A nanobody against an Immunity protein 30 domain-containing protein

The surface covered by this nanobody was mostly helical, a patch of valine, methionine and aromatic side chains accompanied by several acidic ones. It belonged to an Immunity protein 30 domain-containing protein from Bacillales. All structures and shifts in binding described here came from computation, with nothing measured.

The target sequence was: MYKDLDEFITEYQHTADFWYDVGCVMASEKLSKFGSEDWQELSSIVHNRPLEWQKKLAYCLDTSCNMYELEILLSLLNTEDEELFEICIDTLRSFTTQESKQMILDNPSILNRVNDLLPKAGIVSKKMLEDFLKKLNA

The starting nanobody was: QVQLQESGGGLVQPGGSLRLSCAASGFGVRDYTMSWVRQAPGEGREWVSSITGREGRLYYADSVKGRFTIARDNVKNTLYLLMDSLKSDDTAVYYCARLDHRTRTVSWGQGTQVTVSS

This is the structural model for those sequences.
Amino acid sequence: MYKDLDEFITEYQHTADFWYDVGCVMASEKLSKFGSEDWQELSSIVHNRPLEWQKKLAYCLDTSCNMYELEILLSLLNTEDEELFEICIDTLRSFTTQESKQMILDNPSILNRVNDLLPKAGIVSKKMLEDFLKKLNA
Amino acid sequence: QVQLQESGGGLVQPGGSLRLSCAASGFGVRDYTMSWVRQAPGEGREWVSSITGREGRLYYADSVKGRFTIARDNVKNTLYLLMDSLKSDDTAVYYCARLDHRTRTVSWGQGTQVTVSS
């Protein structure tokens, strides 16, 4: 299953509009069928894929809000790319269990970076980042 | 209850045309992104075309661009795929699909067979 997802993201790296309108829903259906071996293989390849590939995956990693998805998102946050960082934060907003929140809080650099971005953010990004902080402290 | 029922498939010669229909019930086709996806024997499902529910934006796979047209009739609650200049590579079962962005799920029809053969 992970090869099918990898090929789908690779083949359909067209516009962001396509990914938002079509691609991420189809990718989420593929992710919903993942077993533990698929997650292990996906985790092993993610960081070797291009940045735009990583952004497309990050949009979809709230399909089941499971620990595999959370771990991949946390690993992708170690990026210098602000857009990938914001996509990961946006996706992390769906992770609402106390265990998920604690795993995020165990990485204080995430909160520091979010707070550093807030004064620079446009209106949409700012609302997203503020909501992330609010849900994390709830 | 979400239901999707495809029709209009058949046997056609290369260069021919077909119109596929997908009758939808339990939801409005203009409220969701609707898609056509095909599957050739022994292969995975290949995305073909989509129309978005909000703005009616149209998307086509490169392999069908210029030959296929996706359309919908909101009154009949029906999705169409108008296929022209058919090639043997277009032989597949064609599925109608509803993409639900809120739940991140896809609802599938049962499919209709298109066979392009001389």
């Amino acid at each position: 299953m992970y090869k099918d997802l990898d090929e789908f993201i690779t083949e359909y790296q067209h516009t962001a509009d396509f990914w938002y309108d079509v691609g991420c829903v189809m990718a989420s259906e593929k992710l919903s069928k993942f077993g533990s071996e698929d997650w292990q293989e996906l985790s092993s390849i993610v960081h070797n894929r291009p940045l735009e590939w990583q952004k497309k995956l990050a949009y979809c990693l709230d399909t089941s809000c499971n620990m595999y998805e959370l771990e991949i998102l946390l690993s992708l946050l170690n990026t210098e790319d602000e857009e990938l960082f914001e996509i990961c934060i946006d996706t992390l907003r769906s992770f609402t269990t106390q265990e998920s929140k604690q795993m995020i809080l165990d990485n204080p650099s995430i909160l520091n970076r979010v707070n550093d971005l807030l004064p620079k953010a446009g209106i949409v990004s700012k609302k997203m980042l503020e909501d992330f902080l609010k849900k994390l402290n709830a | 209850q979400v239901q999707l029922q495809e029709s209009g498939g058949g046997l056609v010669q290369p260069g021919g045309s077909l119109r596929l229909s997908c009758a939808a019930s339990g939801f409005g086709v203009r409220d969701y992104t609707m898609s056509w996806v095909r599957q050739a024997p022994g292969e995975g499902r290949e995305w073909v075309s989509s129309i978005t529910g909000r703005e009616g934006r149209l998307y086509y796979a490169d392999s069908v661009k210029g030959r296929f047209t996706i359309a919908r009739d909101n009154v009949k609650n029906t999705l169409y795929l108008l296929m022209d200049s058919l090639k043997s590579d277009d032989t597949a079962v064609y599925y109608c699909a509803r993409l639900d962005h809120r739940t991140r799920t896809v609802s599938w029809g049962q499919g209709t067979q298109v066979t392009v053969s001389s």

Residues were numbered sequentially along each chain, without an antibody scheme. At the start, the binder's CDR2 lay against target F18, D21 and V22, while CDR3 ran along the helix from target Y20 to E29 and reached target D62 in a loop. Binder framework residues W47 and W108 added packing.

V106I, in CDR3, was likely an improvement. Valine had rested against target E29, and isoleucine kept that contact while also reaching target V25 and M26. Its extra carbon probably covered more of the helix's hydrophobic face. The substitution was carried forward.

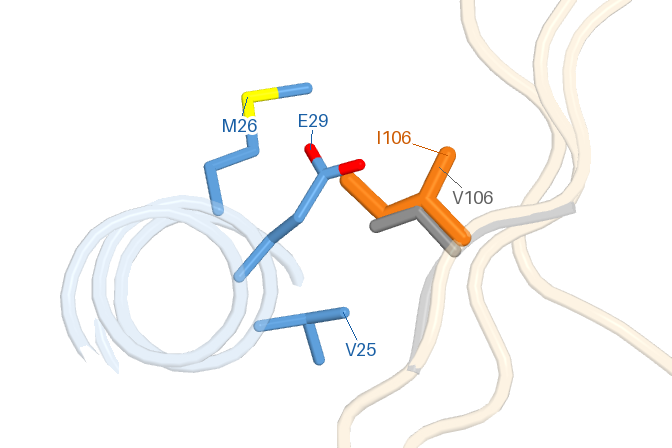
V106I beside target V25, M26 and E29, with the old side chain gray, the new one orange and target residues blue. Each close-up shows one of several predicted models, with close polar atoms joined by dashes; the text counts only contacts that most of the models share.

With T33S/T52L/L99T/H101N in place, the binder was predicted to fall far short of the best design so far. Binder T33 had only grazed the target, but T52 had met target D21, L99 had covered target V22, V25 and M26, and H101 had hydrogen-bonded to the backbone of target Y20. The new design could not be placed reliably. A smaller, polar threonine at 99 may have suited the hydrophobic patch poorly, though no substitution could be blamed alone.

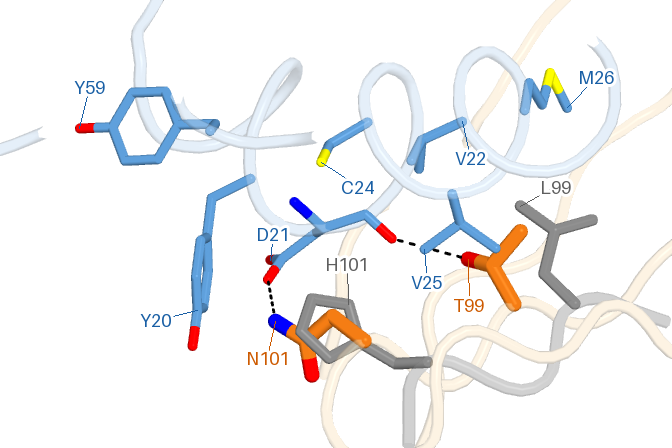
H101N and L99T near target Y20, V22, V25 and M26.

I106R was worth a look, because it severely impaired predicted binding. Isoleucine's packing against target V25, M26 and E29 gave way to an uncertain arrangement. Arginine might have paired with E29, but putting a charge over the nonpolar residues presumably cost more.

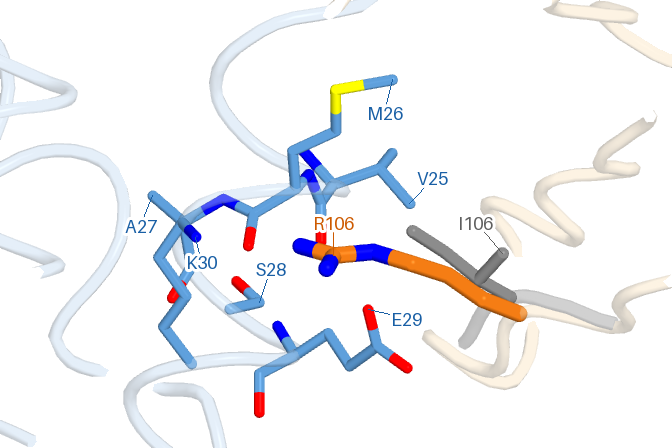
I106R laid onto the earlier pose, near target V25, M26 and E29.

Once R104S was made, the modelled interaction was badly undermined. This CDR3 arginine had formed a salt bridge with target D62 and a hydrogen bond with target S28. Serine, short and neutral, could not replace the ion pair, which may explain why no dependable binding arrangement emerged.

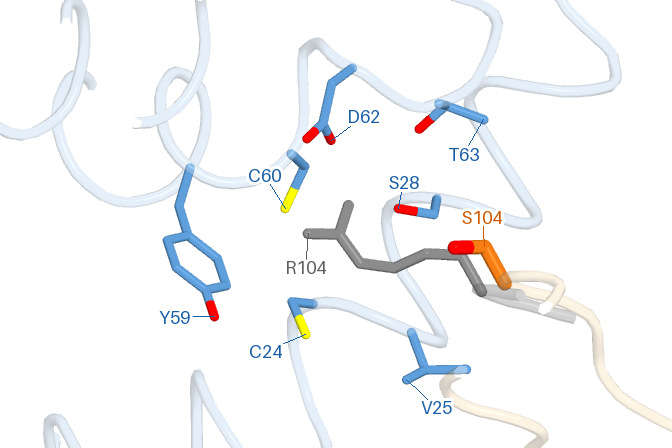
R104S laid onto the earlier pose, near target S28 and D62.

Carrying S35W, the binder was expected to interact far more weakly than the best design so far. The small CDR1 serine had just brushed target M26, and the tryptophan design had no clear placement. Such a bulky ring probably needed more room than the site offered.

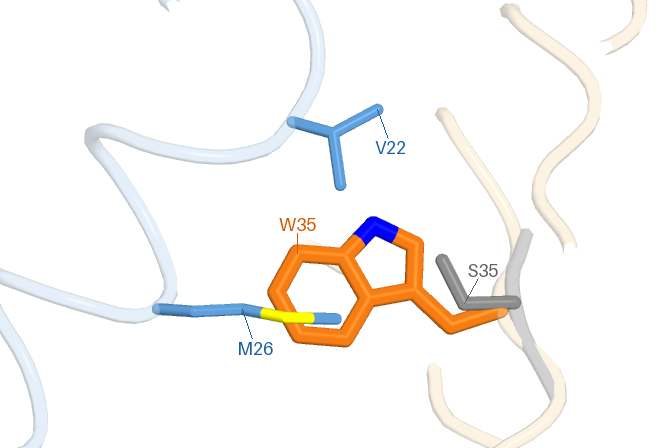
S35W superimposed on the earlier pose, with target V22 and M26.

When Y59N was introduced into the best design so far, computed binding declined sharply. This CDR2 tyrosine had lain against target F18, D21 and V22, hydrogen-bonding to D21 and the backbone of target D17. With asparagine, the binder's position became uncertain. An amide can form hydrogen bonds, but it probably lacked the ring's reach and packing surface.

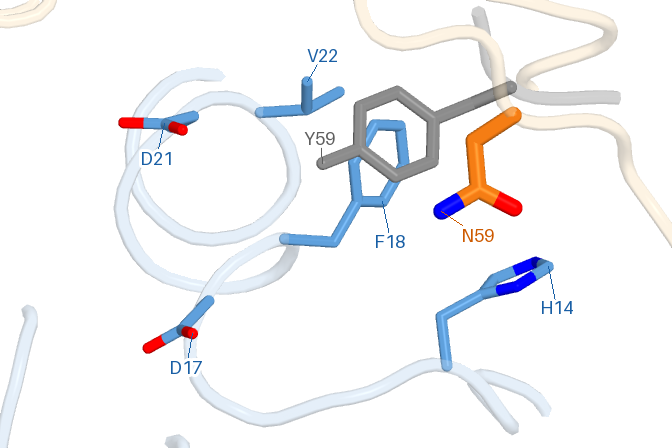
Y59N near target D17, F18, D21 and V22.

T33D/S35G/L99V/H101I was likely a major setback. Binder T33 and S35 had made only glancing contact, whereas L99 had sat on the hydrophobic patch and H101 had bonded to the backbone of target Y20. No trustworthy complex resulted. Valine's shorter reach, isoleucine's nonpolar side chain and a new acid near target D21 were all plausible causes.

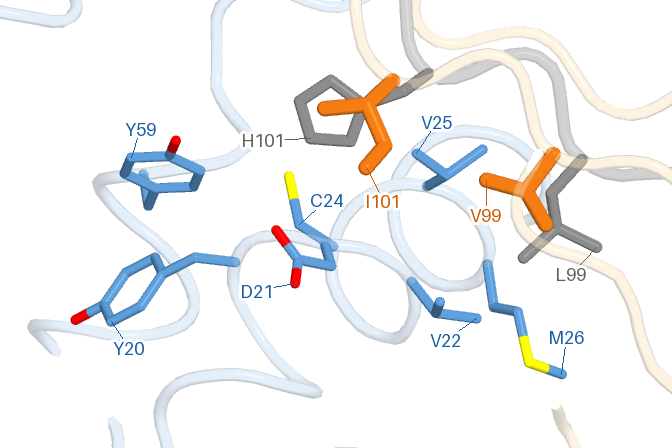
H101I and L99V with target Y20, V22, V25 and M26.

With R30S/G56D/D100E/H101Q in place, the binder was predicted to outbind the best design so far. Binder positions 30 and 56 had no lasting target contact before or after, and position 100 still skimmed target V25. Q101 exchanged histidine's hydrogen bond to the target Y20 backbone for one to the D21 backbone, while lying against Y20, D21 and V25.

Nearby, binder R104 gained packing against target C24 and a hydrogen bond to the backbone of target Y59. Binder S50 lost contact with target V22, and binder Y59 lost its bond to target D17. CDR3 may have settled more favorably, but the credit belonged to the group, and all four substitutions were carried forward.

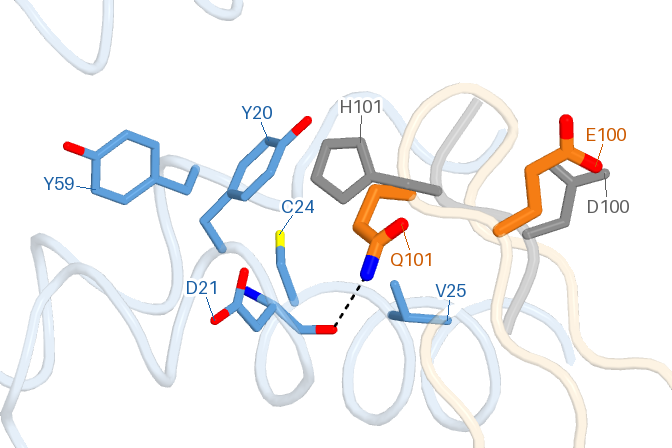
H101Q and D100E beside target Y20, D21 and V25.

R104K deserved attention, because it improved predicted binding. Lysine kept the salt bridge to target D62, the bond to the target Y59 backbone and the packing against target C24 and S28, but dropped the hydrogen bond to S28. Binder S50 regained target V22, while Q101 left target Y20. The contacts did not clearly explain the gain, although the slimmer cation may have fitted more easily. K104 was kept.

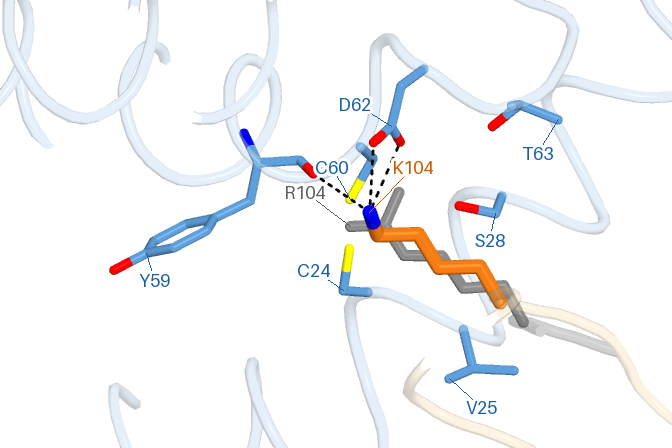
R104K among target C24, S28, Y59 and D62.

Once R57Q was made, the modelled interaction stayed about as strong as in the best design so far. The CDR2 arginine had formed a salt bridge with target D21, which glutamine hardly reached. That bridge apparently added little, perhaps because D21 had other partners. The substitution was not kept.

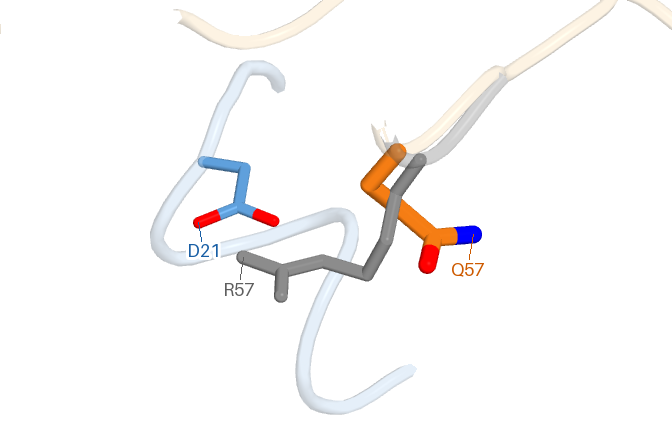
R57Q beside target D21.

Carrying K104I, the binder formed a far weaker computed interaction than the best design so far. Isoleucine lay against target V25 and S28, without the salt bridge to target D62 or the bond to the target Y59 backbone. Binder W108 also lost its packing against target E29. Together with the serine result, this suggested that position 104 needed a long, positively charged side chain.

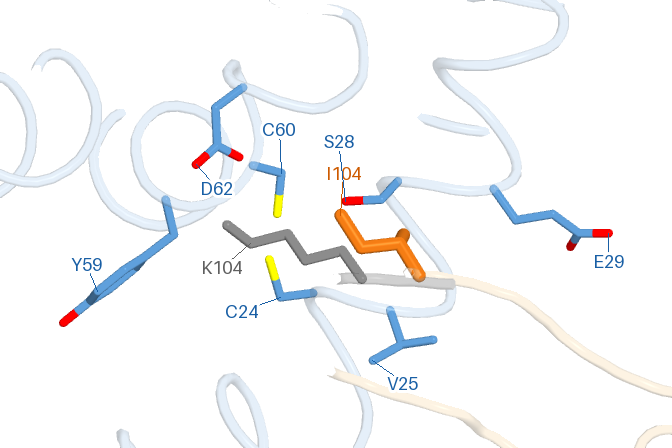
K104I with target V25, S28, Y59 and D62.

When Q101R was introduced, predicted binding declined. Glutamine had bonded to the backbone of target D21 and touched target V25, whereas arginine only leaned on target Y20. It was probably too long to use the same backbone site, however attractive its charge looked beside an acidic surface.

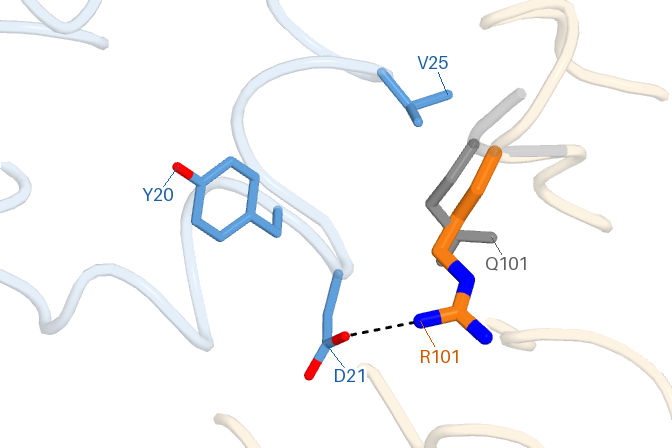
Q101R near target Y20, D21 and V25.

T105V was likely a large step backward. The CDR3 threonine had scarcely met target V25, yet the similarly sized valine left the binder without a reliable placement. Target contacts did not explain this, though the hydroxyl may have helped shape the loop.

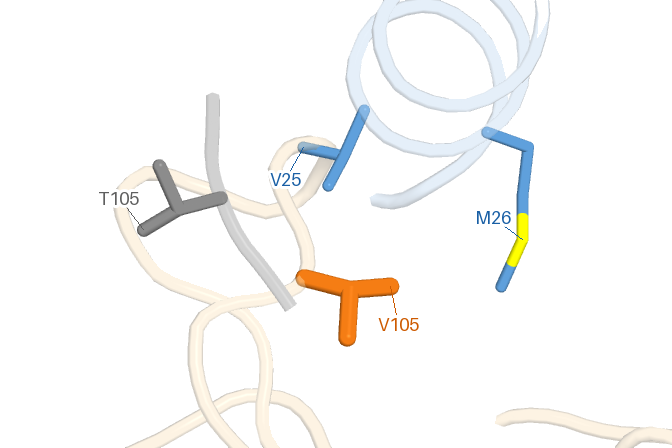
T105V laid onto the earlier pose, beside target V25 and M26.

With T52Y in place, the binder appeared in the model to underperform the best design so far. Both side chains rested against target D21 from CDR2, and binder T33 even gained a hydrogen bond to that residue's backbone. The contacts therefore left the decline unexplained.

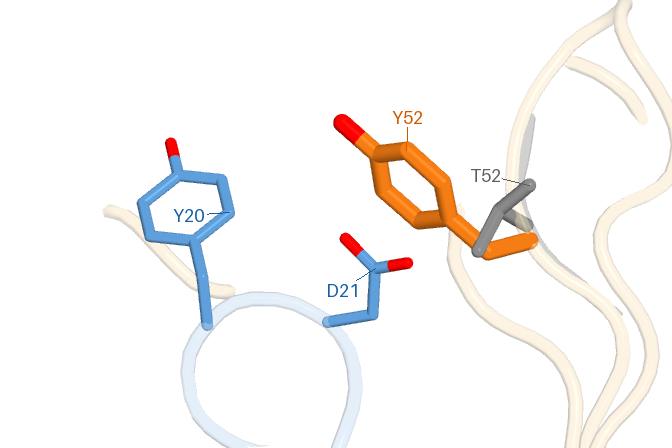
T52Y beside target Y20 and D21.

R57N/Y59H/L99V/E100T merited a look, because it greatly impaired computed binding. Binder N57 lost the salt bridge to target D21, H59 retained only target F18, and V99 retained only target V25, which position 100 still grazed. Binder W47 and T52 lost packing too. New bonds from binder R45 to target E29 and from Q101 to target Y20 evidently did not compensate. Uncovering target V22 and M26 may have mattered, but the substitutions were not separated.

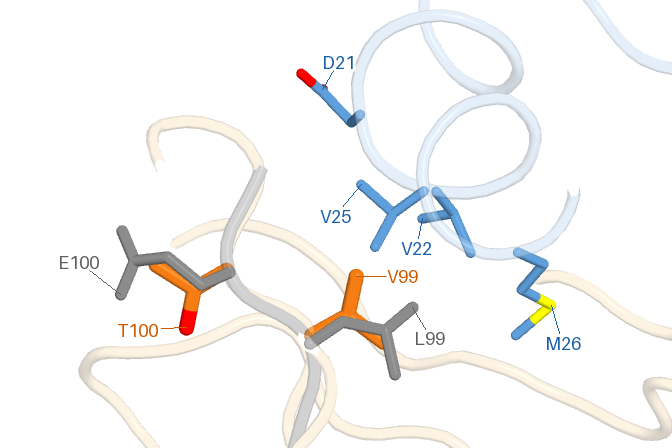
L99V and E100T near target D21, V22, V25 and M26.

Once I106F was made, the predicted interaction was severely weakened. Isoleucine had fitted against target V25, M26 and E29, while phenylalanine yielded no convincing complex. Alongside valine and arginine, it suggested that this site selected for size and shape as well as hydrophobicity.

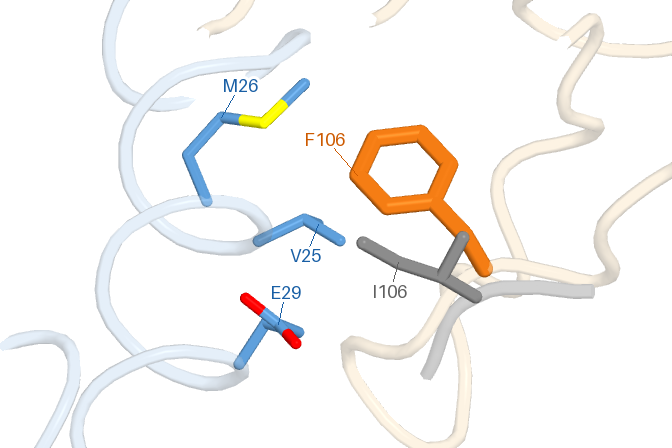
I106F superimposed on the earlier pose, with target V25, M26 and E29.

The best design overall carried R30S/G56D/D100E/H101Q/R104K/V106I. It was predicted to bind far better than the start, with moderate confidence in its modelled interface.

Its sequence was: QVQLQESGGGLVQPGGSLRLSCAASGFGVSDYTMSWVRQAPGEGREWVSSITGREDRLYYADSVKGRFTIARDNVKNTLYLLMDSLKSDDTAVYYCARLEQRTKTISWGQGTQVTVSS

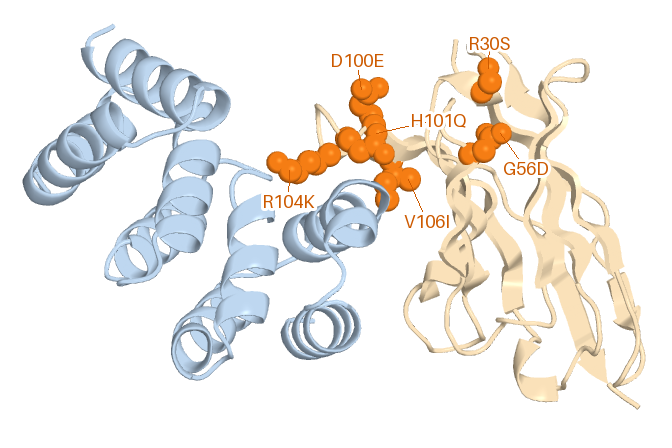
The whole final complex, with the target pale blue, the binder pale orange and side chains that differ from the start as orange spheres.

Taken together, the predictions favored a binder that covered target F18, V22, V25 and M26 with well-fitted side chains: aromatic W47 and Y59, and aliphatic L99 and I106, with W108 against target E29. They favored a long cation at binder position 104, lysine over arginine, to reach target D62. At 101 they preferred glutamine, bonding to the target backbone, over arginine, while the salt bridge from binder position 57 seemed dispensable. They argued against large aromatics at binder positions 35, 52 and 106, charge at 106, shorter neutral residues at 104, and losing the ring at 59 or the hydroxyl at 105. Shortening L99 also looked unfavorable, though it was only tried alongside other substitutions.